# Mutating a minibinder against a LuxR family regulator

The target is a LuxR family transcriptional regulator from Gammaproteobacteria.

Target sequence: MSEKIKLVLAEDQELVRGAIKSLIETDQRFEVVGEAGDGIVAMEMVRATEPDLIVMELALPKLNGFNTISQLKRRHPKVKIMVLTSALTPSVWVEALEMGVHGIATKSVAKTSLLDGLEQVVAGKLFVDQVIKPHVMSVIDDASPIKKKRSMRKLSVREKQVTKLIAEGFKTKDIAVMLDISDRTVSKHRENLMTKLGATSPAEITHYATDTGLTKVDIVEIE

Starting binder sequence: MKFTKEERKKYEEESDEAFQIFFKALRKRYKNRKKGKVSEETEAIFYAAHANAESLWKKLYNQ

Modelled complex:
């Protein structure tokens, strides 16, 4: 008789946690050996029960899901991490995958896909809910250095100069002095380059400049 | 065009493998960038894996 796969379930909403537990326990392969309503209790349950995997939400009280993932990977590296989340933001999914979770699904995942996914994760294979795959690919494609270099090519010489100086932390007044143009002209270049790059913040401008090689400095905080 | 059941299973397995490689490369790229170690080789491997996964996905699902 093969041993059951032991798992800890971390979900703050009690009714949702109970439903997920019941769903998982319909399958003889699995046993829920601990439950947690927050990230601190989740860490304690993992320590106490030494499970094969944890099924966890990202939106957890006290110790949030990303910090919980970080601590799990550091303190319990043998425990597999399956994220089961109501989050629908592709960048949130990408961050979890980047941190090295072993599986990720939305709560719309079919029961059989989830259960087979849990077994895959325990066996050392990555599981990604099909609905997540195209969105992760799209977020990465938009951030590609080749695409960023093509966006930078759309900028005028002045817009590139302004982009570089913003990324290096200079303010509009200083940029105006450095380029021998008016504050109003700098503001116009800033507006135009932000439109051409699709950037909504100075931090995004900095990322474009560093990723495309326009500036050599790593990160310059912009105030 | 439509695939036979055998062809679809084969392409689904290839797509799954391509995503395994892509997500492994994604994690390695993240670790490197977090440490400030950006290399052309690691970036090239990552984007090649991304393109391969995307190509197989579009082939299977017209997306």
């Amino acid at each position: 008789m093969s041993e059951k796969i032991k798992l800890v379930l971390a979900e703050d909403q009690e009714l949702v946690r109970g439903a997920i537990k019941s769903l998982i326990e319909t399958d003889q392969r699995f046993e829920v050996v601990g439950e947690a309503g927050d990230g601190i209790v989740a860490m304690e349950m993992v320590r106490a029960t030494e499970p094969d995997l944890i099924v966890m939400e990202l939106a957890l009280p006290k110790l949030n899901g990303f910090n919980t993932i970080s601590q799990l990977k550091r303190r319990h590296p043998k425990v597999k991490i399956m994220v089961l989340t109501s989050a629908l933001t592709p960048s949130v999914w990408v961050e979890a995958l980047e941190m090295g979770v072993h599986g990720i699904a939305t709560k719309s995942v079919a029961k059989t896909s989830l259960l087979d996914g849990l077994e895959q994760v325990v066996a050392g294979k990555l599981f990604v809910d099909q609905v997540i795959k195209p969105h992760v690919m799209s977020v990465i494609d938009d951030a590609s250095p080749i695409k960023k270099k093509r966006s930078m090519r759309k900028l005028s010489v002045r817009e590139k100069q302004v982009t570089k100086l913003i990324a290096e932390g200079f303010k509009t007044k200083d940029i105006a002095v450095m380029l021998d143009i008016s504050d109003r002209t700098v503001s116009k270049h800033r507006e135009n380059l932000m439109t051409k790059l699709g950037a909504t913040s100075p931090a995004e401008i900095t990322h474009y400049a560093t990723d495309t090689g326009l500036t050599k400095v790593d990160i310059v905080e912009i105030e | 065009m439509k695939f036979t059941k055998e062809e679809r299973k084969k392409y689904e397995e290839e797509s799954d493998e391509a995503f395994q490689i892509f997500f492994k490369a994604l994690r390695k790229r993240y670790k490197n960038r977090k440490k400030g170690k950006v290399s052309e080789e690691t970036e090239a491997i990552f984007y090649a894996a991304h393109a391969n996964a995307e190509s197989l996905w579009k082939k299977l699902y017209n997306q």

All structures and outcomes here are computed, and none is measured.

## Step 1: L26->M and A53->V

Does the binder hold the target more tightly with L26->M and A53->V?

Result: No, binding is predicted to be weaker. In the starting design, L26 in helix 1 rests against target E98, and A53 in helix 2 grazes target M137. The variant cannot be placed reliably on the target, so neither mutation can be singled out. The starting design remains the parent, the best design so far.

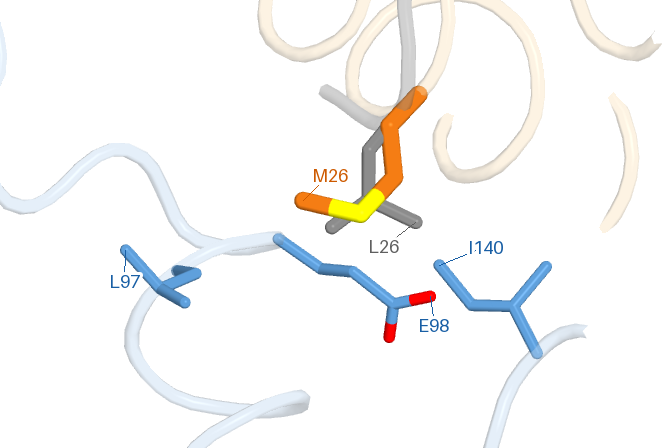
L26->M near target L97, E98 and I140, with the old side chain gray, the new one orange and target residues blue. These views use one predicted model apiece and draw its polar contacts as dashes; some don't hold up in repeat predictions, and the text doesn't count them.

## Step 2: Y30->H and A53->S

What is the net effect of Y30->H with A53->S?

Result: A predicted loss in binding. H30 still meets target E98, and S53, like alanine, only brushes target M137. Binder F19 gains target V128, but binder E54 and W57 lose target M137 and Q130, respectively. The smaller ring or the added hydroxyl could be responsible, and both are dropped.

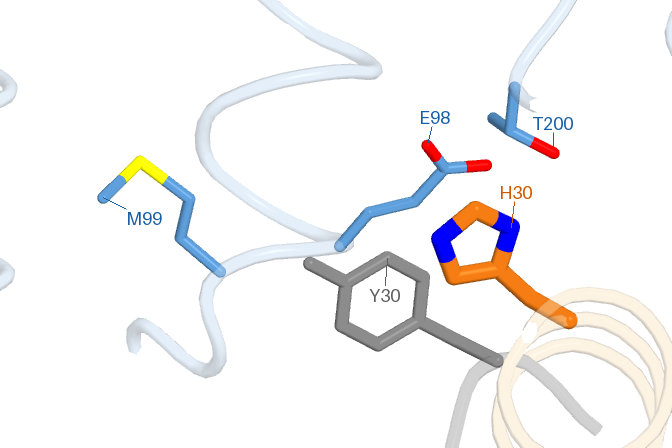
Y30->H with target E98, M99 and T200.

## Step 3: F19->M

What does F19->M do to affinity?

Result: It lowers predicted affinity, so F19 stays. Both side chains lie against target K133 and M137 from helix 1, while binder F22 switches from target V136 to I140. A flat, rigid ring probably covers the methionine and the lysine's carbon chain better than a flexible side chain does.

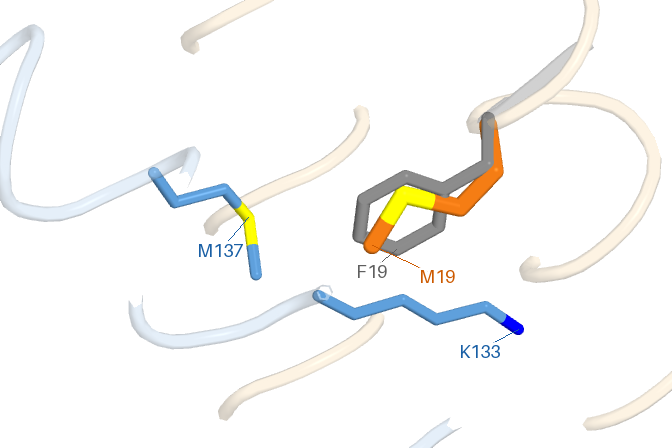
F19->M with target K133 and M137, the old binder overlaid on the new pose.

## Step 4: H50->F

Is H50->F a neutral change?

Result: No, it is predicted to help, and the variant becomes the parent. H50 in helix 2 lies against target M137, I140 and D141 and hydrogen-bonds to the M137 backbone. Phenylalanine keeps those neighbors without the bond, which is apparently dispensable. Binder R33 also gains a salt bridge to target E98, though the contacts do not settle where the benefit comes from.

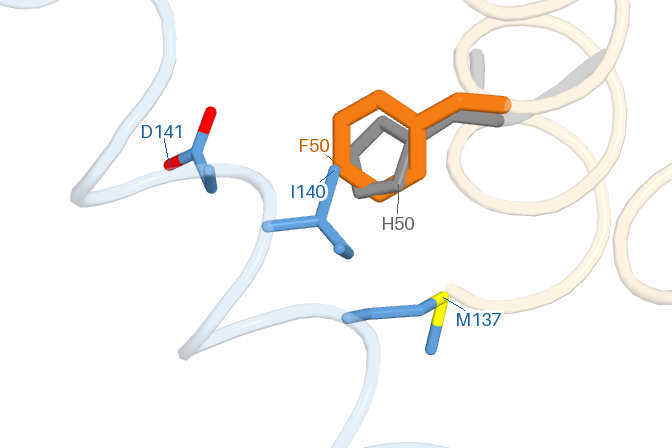
H50->F with target M137, I140 and D141.

## Step 5: L26->M

Is L26->M worth making on its own?

Result: Not for binding, as no change is expected. Methionine keeps leucine's contacts with target L97 and E98 and also reaches target I140. One medium-sized nonpolar chain seems to serve as well as the other, and L26 stays. This casts suspicion on A53->V in step 1, although the parent has since changed.

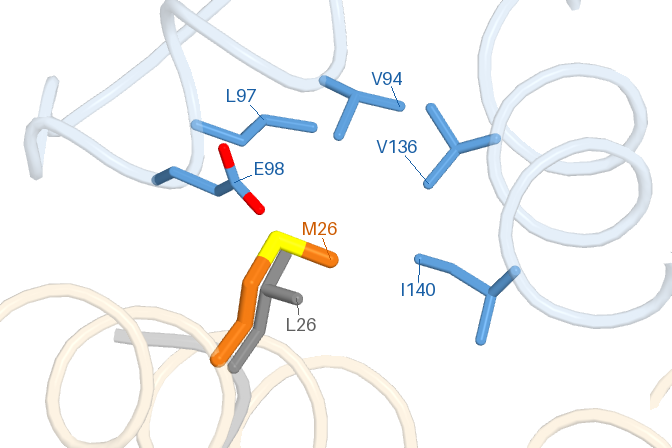
L26->M with target V94, L97, E98, V136 and I140.

## Step 6: R27->H

Does the R27->H variant bind more tightly than the parent?

Result: Yes, it is predicted to, and H27 is carried forward. R27 in helix 1 touches target G100 and hydrogen-bonds to the backbone of target V101. Histidine instead bonds to the backbone of target E98 and G100 and nestles against M99 and G100. A compact polar ring may suit this backbone, exposed where a target helix ends. Removing a positive charge near target K73 could also help.

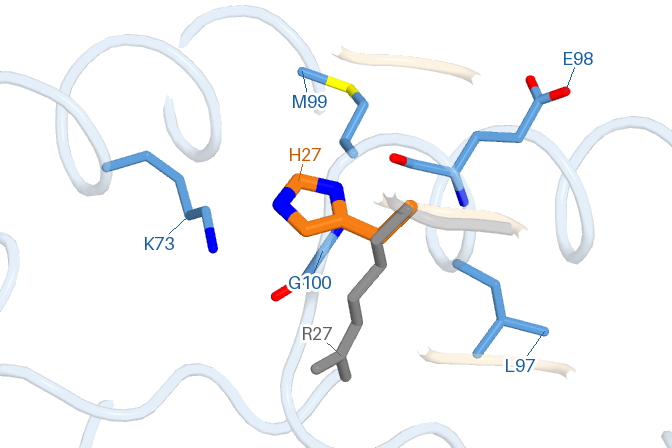
R27->H with target K73, L97, E98, M99 and G100, the old binder overlaid on the new pose.

## Step 7: F19->M and H27->A

What is the net effect of combining F19->M and H27->A?

Result: A net loss is predicted, and the parent stands. M19 keeps target K133 and M137, but A27 cannot make histidine's hydrogen bonds and only skims target L97, E98 and G100. Since F19->M is already unfavorable alone, the cost of losing histidine cannot be separated out.

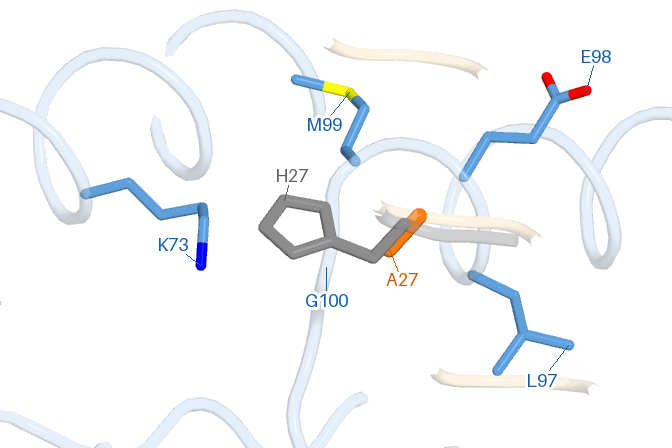
H27->A with target K73, L97, E98, M99 and G100.

## Step 8: F23->L

What does F23->L do to affinity?

Result: Nothing meaningful, as predicted affinity holds steady. F23 in helix 1 covers a hydrophobic patch of target L97, L126 and V128. Leucine gives up V128, but binder F19 picks it up, and binder F22 reaches target I140. These neighbors may compensate for the smaller side chain. The parent keeps F23.

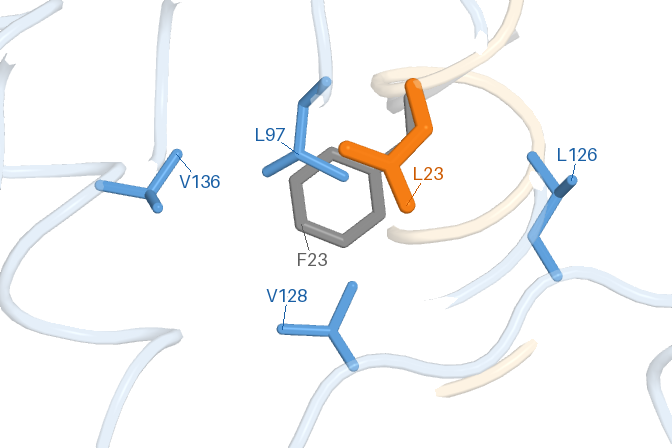
F23->L with target L97, L126, V128 and V136.

## Step 9: L26->F and E43->I

Are L26->F and E43->I neutral together?

Result: No, they are predicted to be highly detrimental, and both are discarded. L26 sits against target L97 and E98, whereas E43 in helix 2 has no consistent target partner. The variant has no dependable bound arrangement. A bulky ring might crowd position 26, but an effect of I43 cannot be excluded.

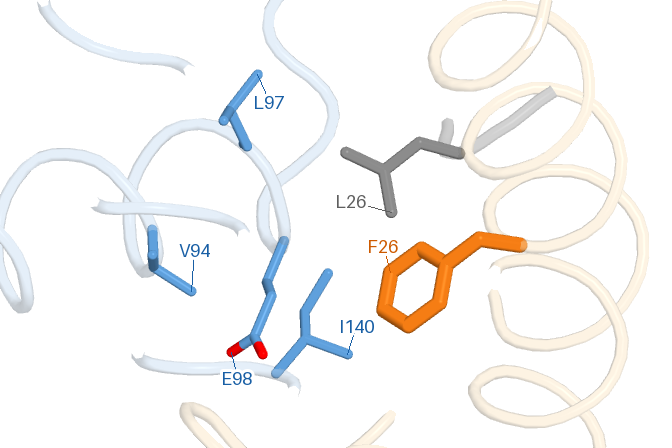
L26->F with target V94, L97, E98 and I140.

## Step 10: F50->E

Is F50->E worth trying?

Result: Not for binding, which is expected to stay about the same, so F50 remains. Glutamate keeps target I140, loses target M137 and brings a negative charge close to target D141. Binder R33 loses its salt bridge too. Binder F23 and Y47 gain contact with target V136 and I140, respectively, which may compensate. Hydrophobicity alone therefore does not explain what works at position 50.

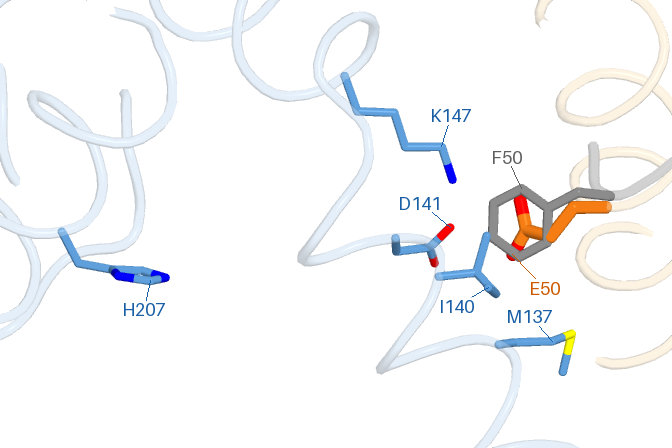
F50->E with target M137, I140, D141, K147 and H207.

## Step 11: A53->F

Does A53->F make the binder grip more tightly?

Result: No, predicted binding is far weaker, and A53 stays. Where alanine scarcely meets target M137, phenylalanine presses against both K133 and M137. Binder F19 loses M137 and gains target L126 and V128, binder F23 trades V128 for target G100, and the R33 salt bridge disappears. The new ring probably intrudes on space that F19 already uses well.

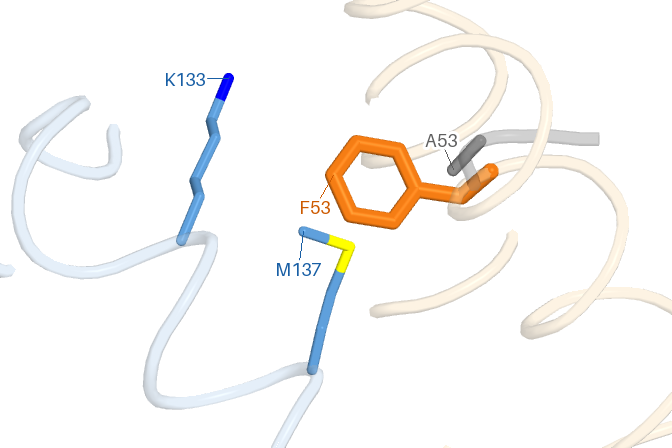
A53->F with target K133 and M137.

## Step 12: L26->N

What is the net effect of L26->N?

Result: A large predicted loss, leaving the parent unchanged. Leucine lies against target L97 and E98, but with asparagine no trustworthy complex emerges. Although the two are similar in size, a polar amide is likely a poor partner for L97 and the carbon chain of E98.

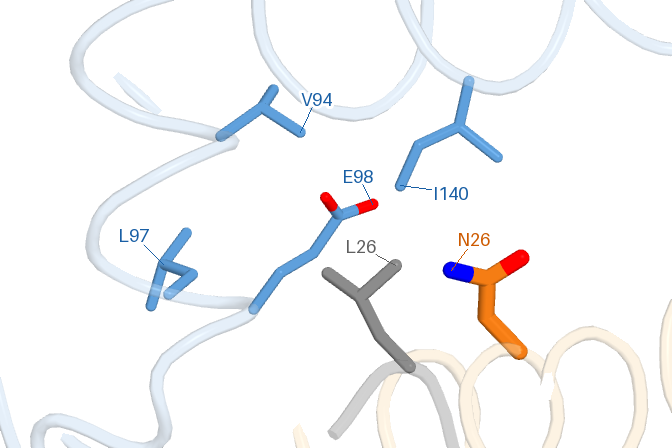
L26->N with target V94, L97, E98 and I140.

## Step 13: F23->V and Y47->W

What do F23->V and Y47->W do to affinity?

Result: They raise predicted affinity, and both enter the parent. Y47 in helix 2 only grazes target I140, S144 and P145, whereas the larger tryptophan settles against them. V23 keeps target L97 and L126 but releases V128. The binder shifts, bringing its F19 onto target V128 and V136 and its F22 onto target I140, while its E54 leaves target M137. Broader coverage by tryptophan and room made by valine are both plausible causes, and neither is tested alone.

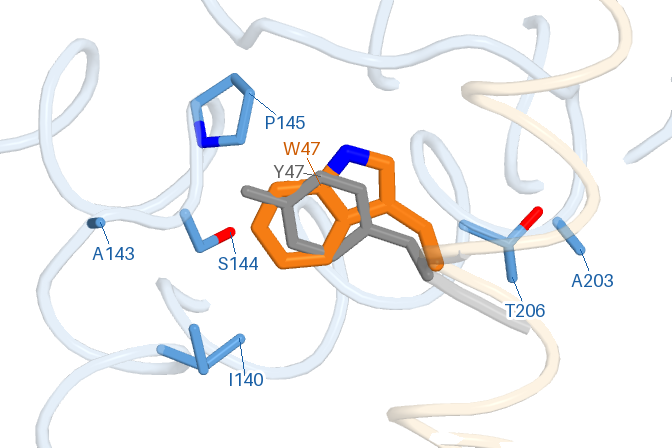
Y47->W with target I140, A143, S144, P145, A203 and T206.

## Step 14: L26->Q

Is L26->Q neutral for binding?

Result: No, it is predicted to do major harm, so L26 is retained. Glutamine keeps target E98 but loses target L97, and binder R33 loses its salt bridge to E98. Methionine has a similar length and is tolerated in step 5, which suggests that polarity is the problem, as with asparagine.

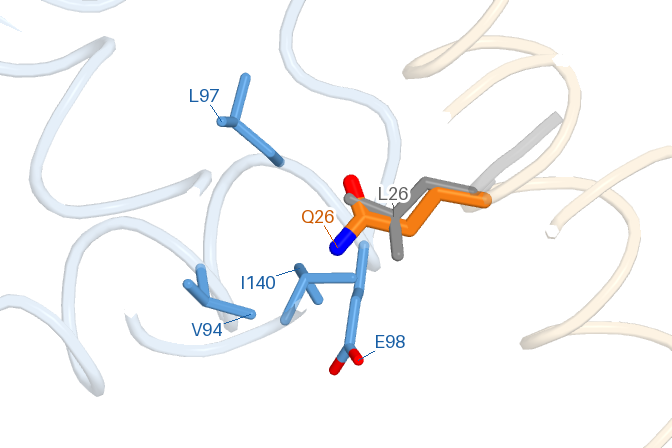
L26->Q with target V94, L97, E98 and I140.

## Step 15: W57->M

Would W57->M be worth it?

Result: Probably not, as binding is predicted to fall. W57 stays. From helix 2, both side chains touch target K133, P134 and M137, but tryptophan's broad face likely covers them more fully. Farther off, binder F22 gains target M137, and binder Q20 loses its hydrogen bond to the backbone of target L126.

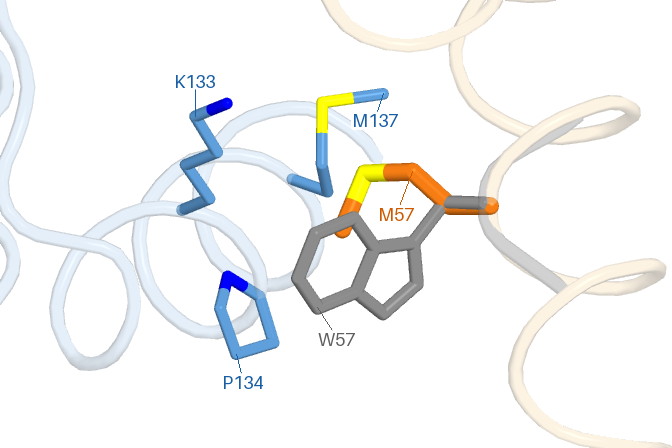
W57->M with target K133, P134 and M137, the old binder overlaid on the new pose.

## Step 16: R33->Y

Does the R33->Y variant bind more tightly than the parent?

Result: No, predicted binding is essentially unchanged, and R33 is kept. Arginine in helix 1 forms a salt bridge with target E98, while tyrosine finds no lasting partner. Binder Q20 also loses its hydrogen bond. The salt bridge seems to add little, perhaps because water competes for both charges.

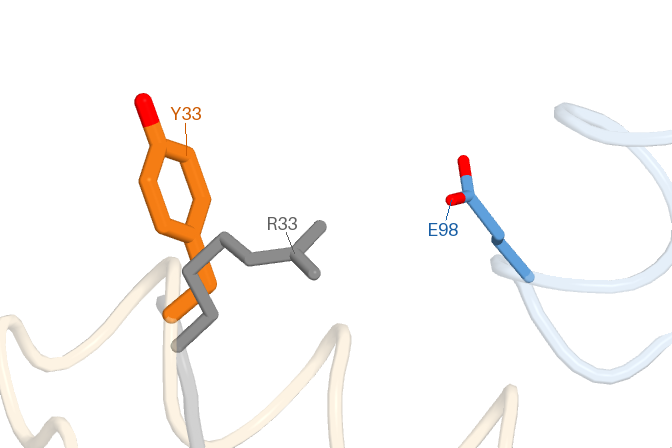
R33->Y with target E98.

## Step 17: F50->N and W57->Y

What is the net effect of F50->N with W57->Y?

Result: A steep predicted loss, and neither is adopted. N50 keeps target I140 but loses M137 and D141. Y57 keeps target P134 and M137 but loses K133. Binder E54 comes against target D141, and binder Q20 loses its hydrogen bond. Shrinking both side chains may leave this target helix poorly covered, but their separate shares are unknown.

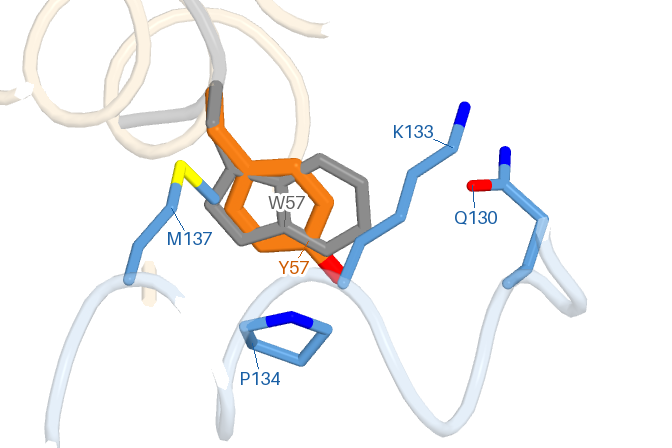
W57->Y with target Q130, K133, P134 and M137.

## Step 18: Q20->M

What does Q20->M do to affinity?

Result: Nothing meaningful is predicted, so Q20 stays. Glutamine in helix 1 rests on target L126 and hydrogen-bonds to its backbone. Methionine keeps only the nonpolar contact, which appears sufficient. Loss of this bond is thus unlikely to explain steps 15 and 17.

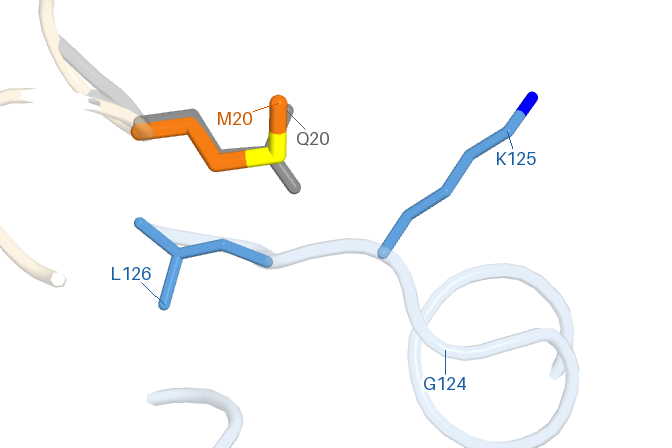
Q20->M with target G124, K125 and L126.

## Which design comes out best?

The best is the parent from step 13, carrying F23->V, R27->H, Y47->W and H50->F. It has a confidently modelled interface and is predicted to bind far better than the starting design.

Final binder sequence: MKFTKEERKKYEEESDEAFQIFVKALHKRYKNRKKGKVSEETEAIFWAAFANAESLWKKLYNQ

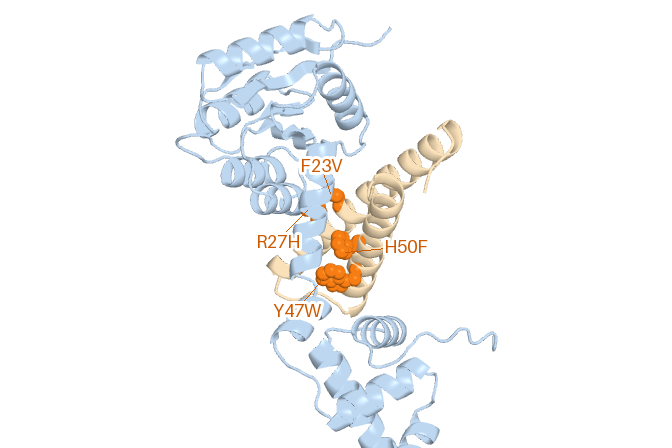
The whole final complex, with the target pale blue, the binder pale orange and side chains that differ from the start as orange spheres.

## What does this target want from a binder?

The predictions favor nonpolar coverage of two target regions. Along the target helix around K133, M137 and I140, they favor large aromatics at binder positions 19 and 57, where methionine falls short. Phenylalanine beats histidine at 50, though glutamate is tolerated there. Tryptophan at 47, near target P145, is favored in combination with valine at 23.

Around target L97 and E98, they favor leucine or methionine at binder position 26, a nonpolar side chain at 23 that need not be aromatic, and histidine at 27 to hydrogen-bond with the target backbone. The Q20 hydrogen bond and R33 salt bridge appear optional.

The clearest things to avoid are polar amides at position 26, a bulky ring in place of A53, and shrinking positions 50 and 57 together.